The target is a Patescibacteria group protein containing the N-terminal domain of the ATP synthase F1 delta/epsilon subunit, and its sequence, possibly a single domain, is: MLTCTITSAKETQEYKNIQSVTVPGISGAIQILSGHAEMFNLLNSGKVILEYTNKNKEEKEINNAQCYIANDKVTIIV

The starting binder is a 118-residue nanobody, numbered sequentially rather than by an antibody scheme: QVQLQESGGGLVQAGGSLRLSCAASAAISSFPLMGWYRQAPGKERAAAAAAIGPDITEAADSVKGRFTISRDNAKNTVYLQMNSLKPEDTAVYYCAAFDSSGGPKTYWGQGTQVTVSS

Modelled complex:
């Protein structure tokens, strides 16, 4: 189970109970599941897709951003 | 509190080059990710232009091949070399550092203006 945080200079939003996060990596979409190794990526502008453990999905629009993945946490720095 | 200070901005003709510097008040080897963001006139959000980690450097598609990010740990400084500048590169450029050691926290600089004239 993942936590996803989208943070900027002005605000931070946290999303809990996440089964997967899909991000628009510069080399293509990356799906992040529980147990993912530590990773750093630059993201294109596009959609972050949050799939919750109840199978609901949300989409969040982002500009080019940075992504850090570790310890079942996905941090997107916009 | 970690402080980041950008410098090297200015006015440059299209096709020209600039090198931005970001001096940190703490050892930059302690940050798993640093990057350069930019905010164009009339926009409220910065967009990542380039990022650097321990084993990875990446640049956004719009600047790939033109911008190069690097670091000098001995000087606690991250650089952005900007070549072949275009008017659309006009923005305030911000240095950012991500600290994961106590939970996610991002430090931001105050910004340096880059203006590219046609």
């Amino acid at each position: 189970m993942l936590t996803c945080t989208i943070t900027s200079a002005k605000e931070t939003q946290e999303y809990k109970n996440i089964q997967s996060v899909t991000v628009p990596g510069i080399s293509g979409a990356i799906q992040i599941l529980s147990g993912h190794a530590e990773m750093f990526n630059l993201l294109n502008s596009g959609k972050v897709i949050l799939e919750y453990t109840n199978k609901n999905k949300e989409e969040k629009e982002i500009n080019n951003a940075q992504c850090y993945i570790a310890n079942d946490k996905v941090t997107i720095i916009v | 509190q970690v402080q980041l200070q950008e410098s090297g901005g200015g006015l440059v003709q299209a096709g020209g080059s600039l090198r931005l510097s970001c001096a940190a008040s703490a050892a930059i080897s302690s940050f798993p990710l640093m990057g350069w963001y930019r905010q164009a006139p009339g926009k409220e959000r910065a967009a990542a232009a380039a990022a650097i980690g321990p084993d990875i450097t990446e640049a956004a598609d719009s600047v790939k091949g033109r911008f190069t990010i690097s670091r000098d740990n001995a000087k606690n400084t991250v650089y952005l070399q900007m070549n072949s500048l275009k008017p659309e590169d006009t923005a305030v450029y911000y240095c950012a550092a991500f600290d994961s050691s106590g939970g996610p926290k991002t430090y931001w600089g105050q910004g340096t203006q880059v203006t590219v004239s046609s």

The site consists mostly of target strands bearing Phe40, Leu42, Gln66, Tyr68, Thr75 and Ile77, with loop residues such as Ala9, Asn64 and Val78. The nanobody meets it with all three CDRs and with its framework, where Tyr37 hydrogen-bonds to the target's Gln66 side chain and to the backbone of Gln66 and Ile77. All structures and changes in binding described here come from computation, not experiment. Each candidate makes one swap in the current lead, initially the starting design.

## Candidate 1: L33E

The L33E variant should, by prediction, bind the target less tightly than the current lead. Leu33, in CDR1, rests against the target's Phe40 and Gln66, whereas the glutamate variant cannot be placed reliably. A charge is probably a poor substitute for a hydrocarbon beside the phenyl ring.

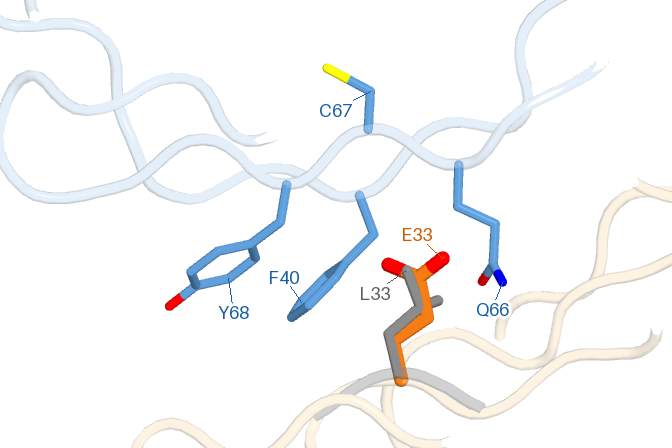
L33E laid onto the earlier pose near target Phe40, Gln66, Cys67 and Tyr68, with the old side chain gray, the new one orange and target residues blue. Throughout, dashed lines are the polar contacts of just the one model drawn; only those that persist from model to model count as bonds in the text.

## Candidate 2: I52F

The I52F variant is predicted to be a better binder than the current lead. Ile52, in CDR2, has no lasting contact, but phenylalanine reaches the target's Phe40, plausibly gaining from packing between aromatic rings. The binder's Ala50 replaces Ala51 against target Gln66, and Pro54 leaves Phe40. I52F is carried forward.

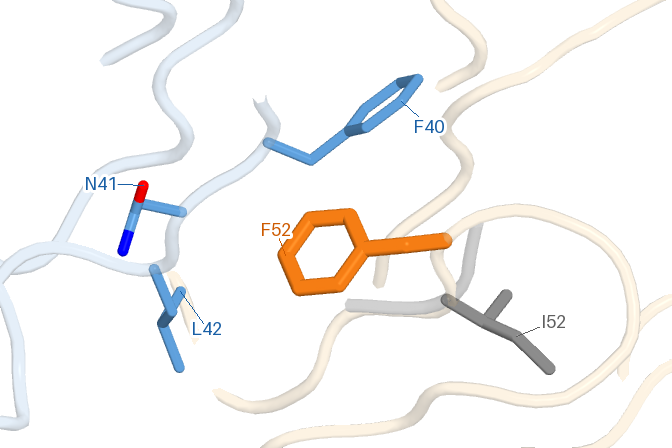
I52F with target Phe40, Asn41 and Leu42.

## Candidate 3: F52L

In the modelled complex, the F52L variant is predicted to bind less favorably than the current lead. Leucine still meets the target's Phe40 and adds Tyr68, while the binder's Ala50 picks up target Leu42. Since both isoleucine and leucine fall short, the flat ring seems to matter more than hydrophobicity alone. Phe52 stays.

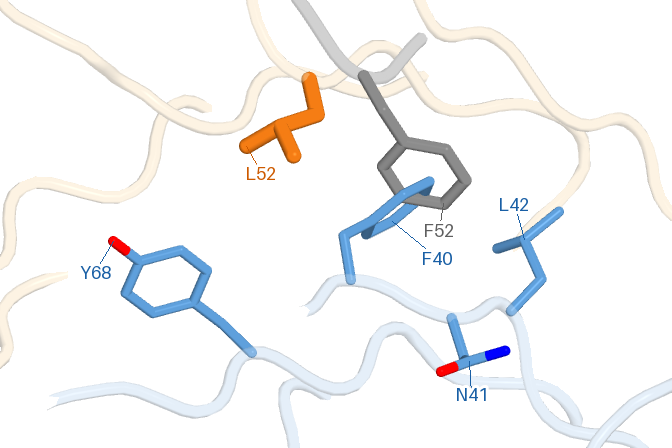
F52L with target Phe40, Asn41, Leu42 and Tyr68.

## Candidate 4: T106N

The T106N variant is expected to associate less readily than the current lead. Thr106, in CDR3, only grazes the target's Thr7 and Ile77, and asparagine forms a hydrogen bond to Thr7. However, the binder's Tyr37 loses its bond to the target's Gln66 backbone and Phe98 leaves target Thr75, which may outweigh the gain.

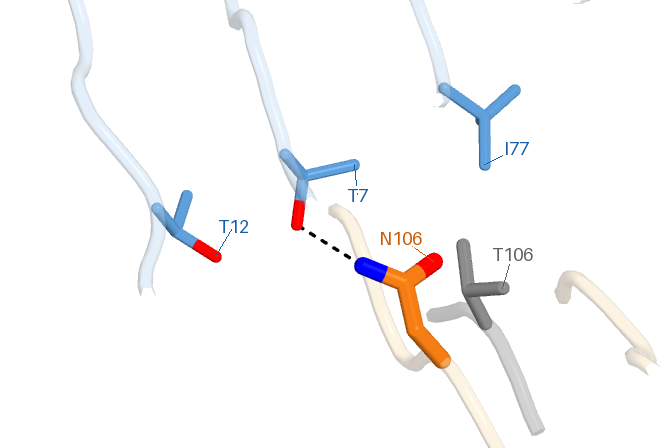
T106N with target Thr7, Thr12 and Ile77.

## Candidate 5: L33V

Between the L33V variant and the current lead, the prediction favors the lead. Valine keeps leucine's contacts with the target's Phe40 and Gln66 and adds Tyr68 and Ile77, and the binder's Pro32 also reaches Tyr68. These gains do not explain the decline, though the shorter, branched side chain may fill the space less well.

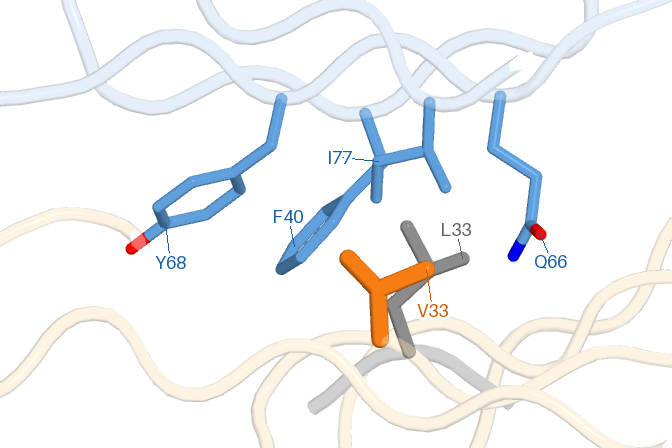
L33V with target Phe40, Gln66, Tyr68 and Ile77.

## Candidate 6: P104T

The P104T variant is expected to bind about as well as the current lead. Pro104, in CDR3, brushes the target's Thr75, while threonine lies against Thr5. Exchanging one modest contact for another apparently matters little, and the lead keeps proline.

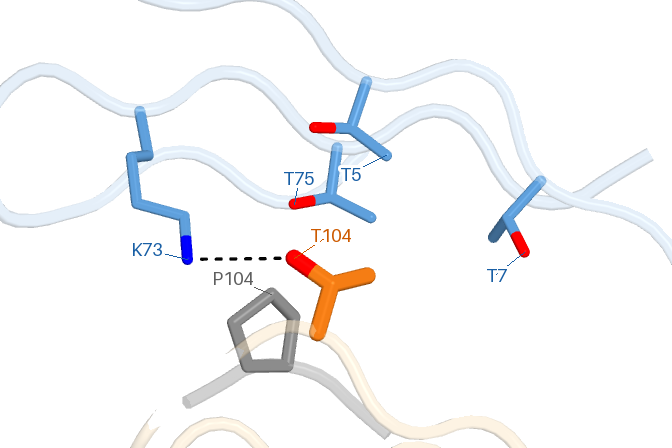
P104T with target Thr5, Thr7, Lys73 and Thr75.

## Candidate 7: S100D

The S100D variant is computed to be about as good a binder as the current lead. Ser100, in CDR3, lightly touches the target's Tyr68, and aspartate instead forms a salt bridge with Lys73. The pairing may only just repay the cost of taking water from the charged groups. The swap is not retained.

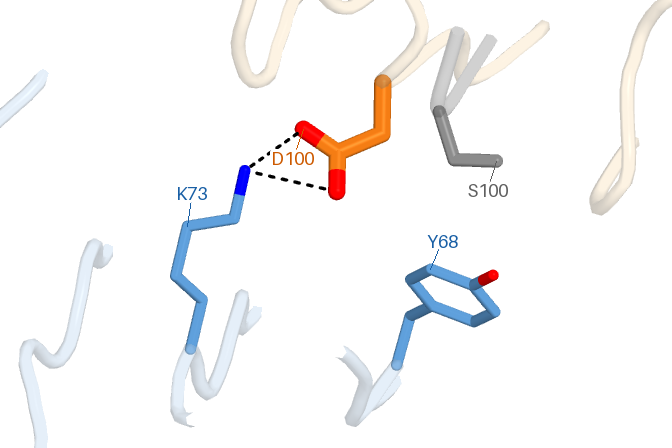
S100D with target Tyr68 and Lys73.

## Candidate 8: T106E

In simulations, the T106E variant is predicted to bind far less favorably than the current lead. Threonine's light touch on the target's Thr7 and Ile77 gives way to a complex too uncertain to interpret. As with asparagine, a longer side chain may fit poorly, and a charge beside the nonpolar Ile77 could add to the cost.

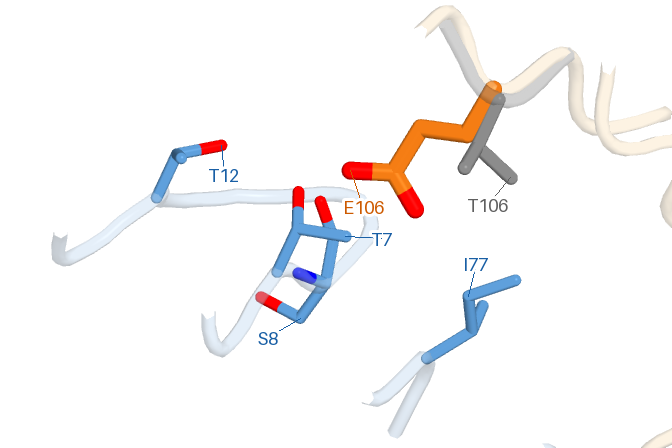
T106E laid onto the earlier pose near target Thr7, Ser8, Thr12 and Ile77.

## Candidate 9: S100R

The S100R variant is expected to associate about as readily as the current lead. Where serine skims the target's Tyr68, arginine packs against it, hydrogen-bonds to it and forms a salt bridge with target Glu38. Either charge thus finds a partner without net benefit, perhaps here because immobilizing a flexible side chain offsets the gain. Ser100 stays.

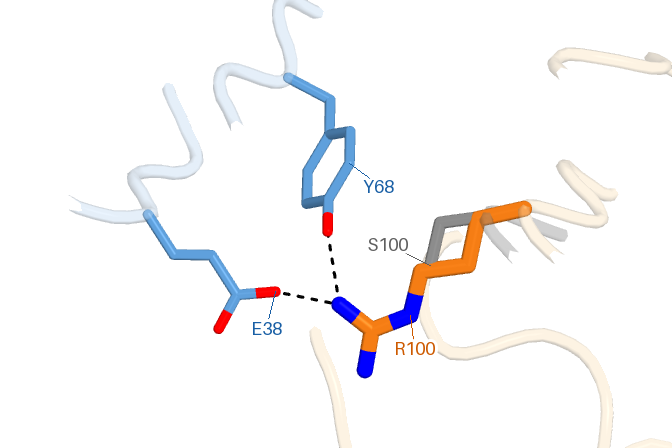
S100R with target Glu38 and Tyr68.

## Candidate 10: A50R

Between the A50R variant and the current lead, the prediction favors the lead by a wide margin. Ala50, in CDR2, sets its methyl group against the target's Gln66. With arginine no dependable arrangement emerges, suggesting that this spot cannot house a long, charged side chain.

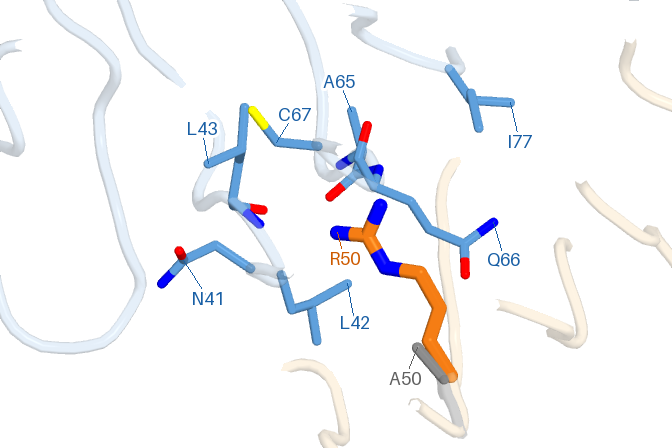
A50R laid onto the earlier pose near target Asn41, Leu42, Leu43, Ala65, Gln66, Cys67 and Ile77.

## Candidate 11: T106Y

The T106Y variant is expected to bind less tightly than the current lead. Tyrosine presses against the target's Thr7 and Ile77, which threonine scarcely reaches, but the binder's Tyr37 loses its hydrogen bond to the target's Gln66 side chain. Asparagine also costs Tyr37 a bond, so enlarging position 106 may disturb the framework's seating.

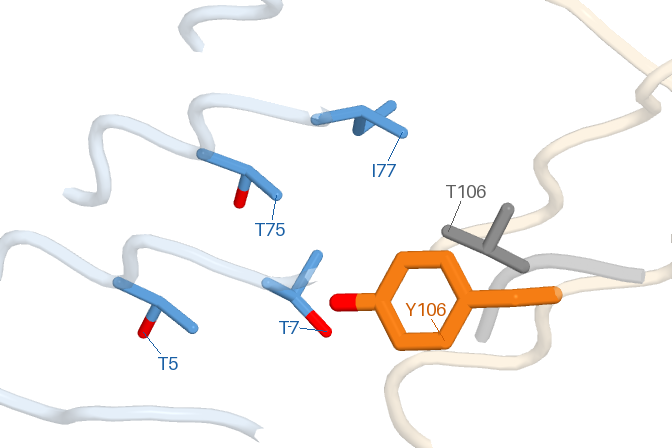
T106Y with target Thr5, Thr7, Thr75 and Ile77.

## Candidate 12: I56R

The I56R variant is predicted to be a better binder than the current lead. Ile56, in CDR2, makes no persistent contact, while arginine hydrogen-bonds to the backbone of the target's Phe40. Its length and donor groups suit it to reaching a backbone carbonyl, and no other contact is lost. I56R joins I52F in the lead.

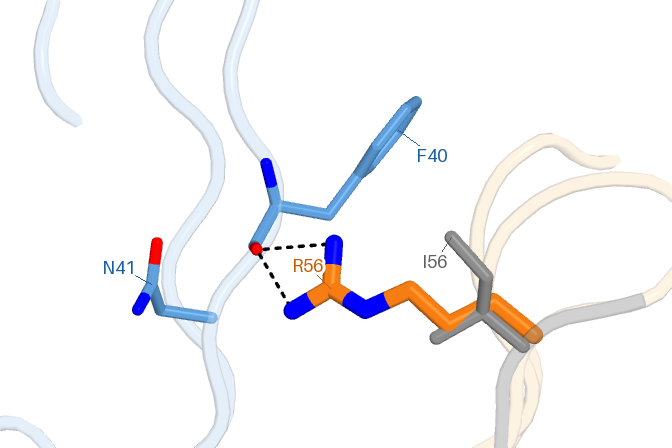
I56R with target Phe40 and Asn41.

## Candidate 13: G35L

In complex with the target, the G35L variant is computed to bind much less favorably than the current lead. Gly35, in CDR1, just touches the target's Gln66; leucine meets Phe40 instead, and the nanobody shifts. The binder's Pro32 moves from Phe40 to Tyr68, Leu33 leaves Gln66, and Tyr37 loses its bond to the Gln66 backbone. New contacts from the binder's Arg45 to target Asn64 and from Ala47 to Gln66 do not appear to compensate.

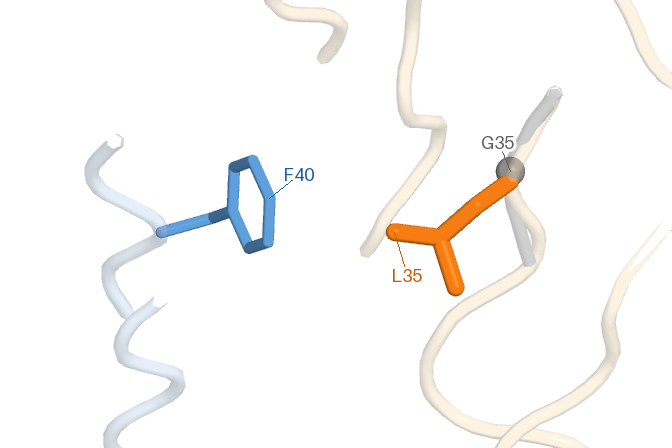
G35L with target Phe40, the old binder laid onto the new pose.

## Candidate 14: G35M

The G35M variant is expected to associate far less readily than the current lead. Methionine is more flexible than leucine, yet putting it in place of the glycine beside the target's Gln66 leaves the binding mode unresolved. Both results suggest that the close approach of the two proteins depends on minimal bulk here.

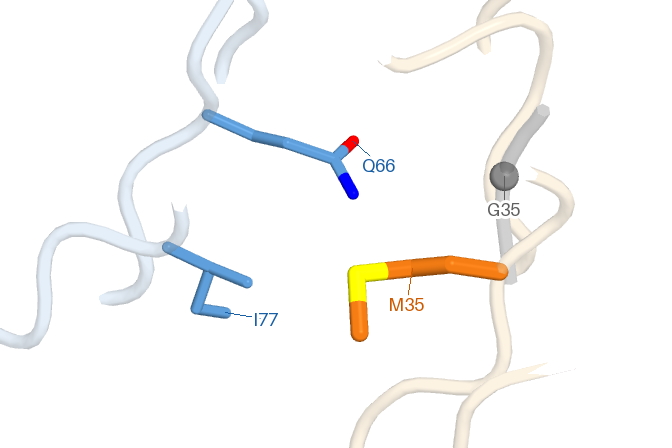
G35M with target Gln66 and Ile77.

## Candidate 15: R56V

Between the R56V variant and the current lead, the prediction favors the lead. Valine cannot donate arginine's hydrogen bond to the target's Phe40 backbone and, like the original isoleucine, makes no sustained contact. This supports the bond as the source of arginine's advantage.

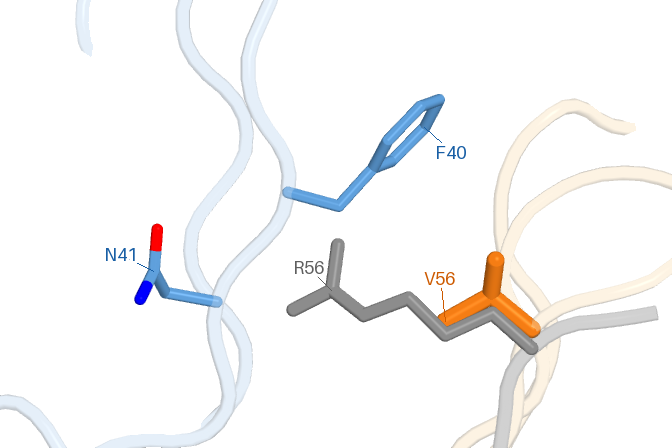
R56V with target Phe40 and Asn41.

## Candidate 16: R56W

The R56W variant is predicted to bind less tightly than the current lead. Tryptophan gives up the hydrogen bond to the target's Phe40 backbone for a glancing touch on that residue, and the binder's Phe52 loses contact with target Leu42. Size alone does not seem to replace a well-placed donor.

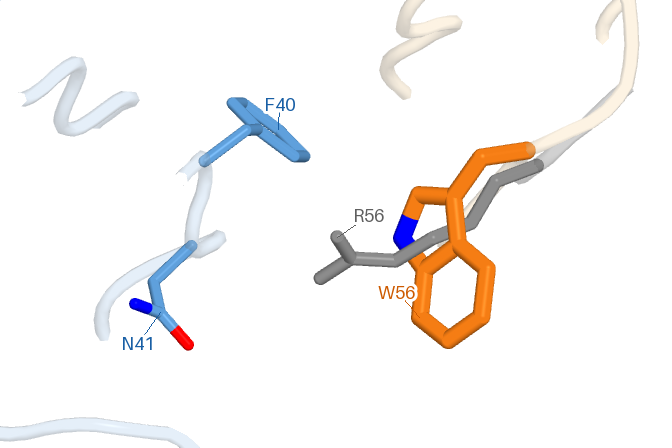
R56W with target Phe40 and Asn41.

## Candidate 17: P104E

The P104E variant is computed to be a better binder than the current lead. Pro104 has no regular contact in this lead, whereas glutamate forms a salt bridge with the target's Lys73, and the binder's framework Trp108 gains target Val78. Threonine brings no benefit here, so the charge probably matters more than the removal of proline. Aspartate at 100 reaches the same lysine without a gain, suggesting that geometry also counts. P104E is carried forward.

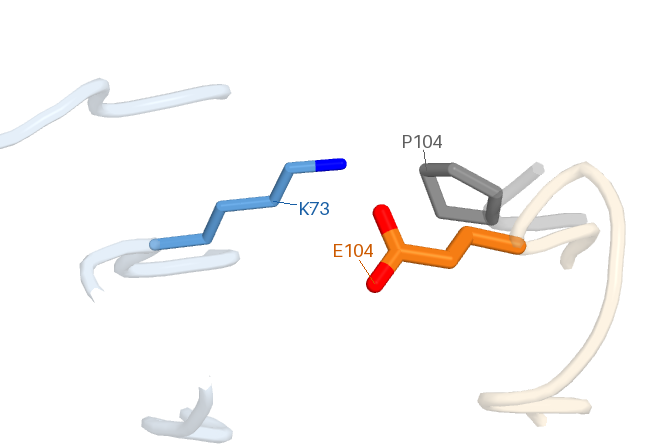
P104E with target Lys73.

## Candidate 18: S100F

In simulations, the S100F variant is predicted to bind far less favorably than the current lead. Serine lies against the target's Tyr68 in this lead, and phenylalanine covers both Tyr68 and Thr75. The binder's Phe98 loses both of those contacts, and Leu33 loses Tyr68. Unlike the tolerated aspartate and arginine, the rigid, nonpolar ring appears to displace neighbors that already serve this patch.

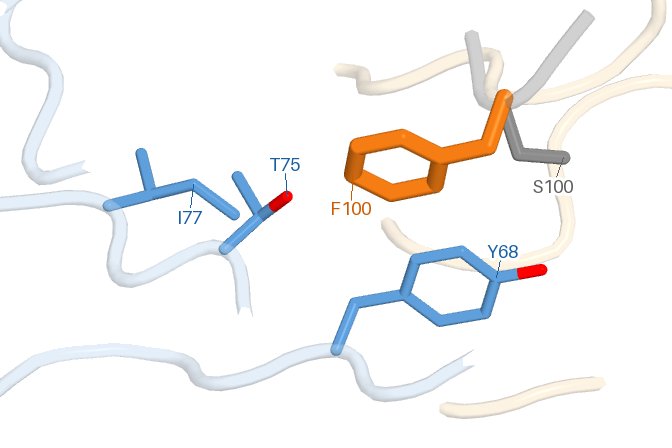
S100F with target Tyr68, Thr75 and Ile77.

## Candidate 19: R56W with Glu104 present

Between the R56W variant and the current lead, which now carries Glu104, the prediction again favors the lead. Tryptophan this time packs against the target's Phe40, but the backbone hydrogen bond is gone. The binder's Ala50 gains Phe40 as Pro32 loses it, Phe52 trades target Asn41 for Tyr68, and Leu33 leaves Tyr68. The rearranged packing apparently cannot make up for arginine's bond.

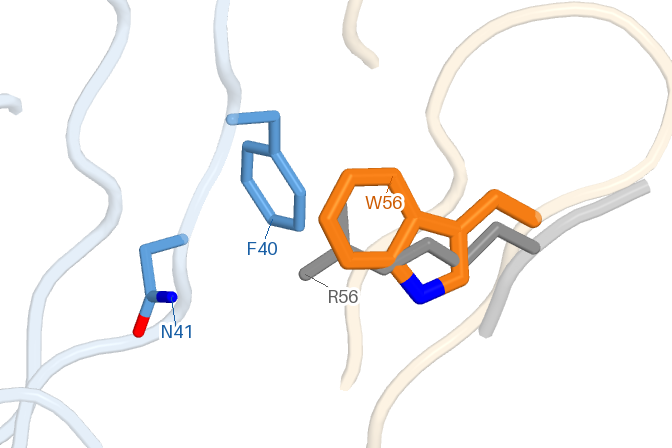
R56W in the Glu104 background, with target Phe40 and Asn41.

## What the target favors

The best design is I52F/I56R/P104E, with a confidently modelled interface and far better predicted binding than the starting nanobody: QVQLQESGGGLVQAGGSLRLSCAASAAISSFPLMGWYRQAPGKERAAAAAAFGPDRTEAADSVKGRFTISRDNAKNTVYLQMNSLKPEDTAVYYCAAFDSSGGEKTYWGQGTQVTVSS

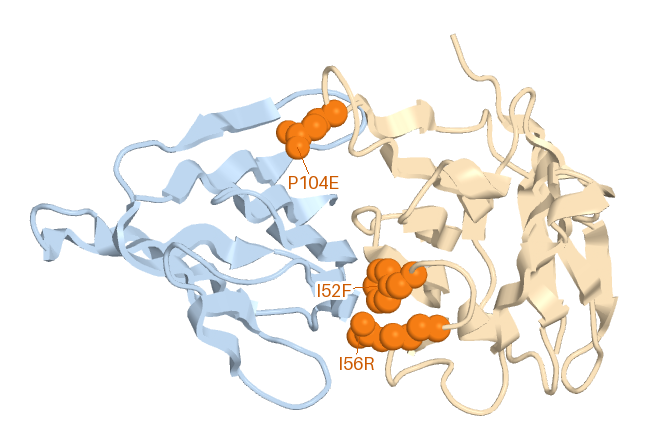
The final complex, with the target pale blue, the binder pale orange and side chains that differ from the start as orange spheres.

The predictions favor a binder that preserves its framework contacts. Tyr37 bonds to the target's Gln66 and Ile77, Ala47 pairs backbone to backbone with target Asn64, and Trp108 lies against target Ala9, Ile77 and Val78. Alongside them, the binder's Phe98 covers target Tyr68, Thr75 and Ile77. These binder positions are not varied, so their importance is inferred from the structures.

Around the target's Phe40, the predictions favor leucine at binder position 33, an aromatic ring at 52 and a long hydrogen-bond donor, arginine, at 56. The target's Lys73 is best served by glutamate at 104. Position 100 accepts serine or either charge, with no predicted gain from a salt bridge.

The predictions disfavor bulk at the binder's Gly35, arginine at Ala50, larger replacements for Thr106, glutamate or valine at 33, and phenylalanine at 100. New contacts look most useful at positions that previously contribute little, provided they leave Tyr37's hydrogen bonds and Phe98's packing intact.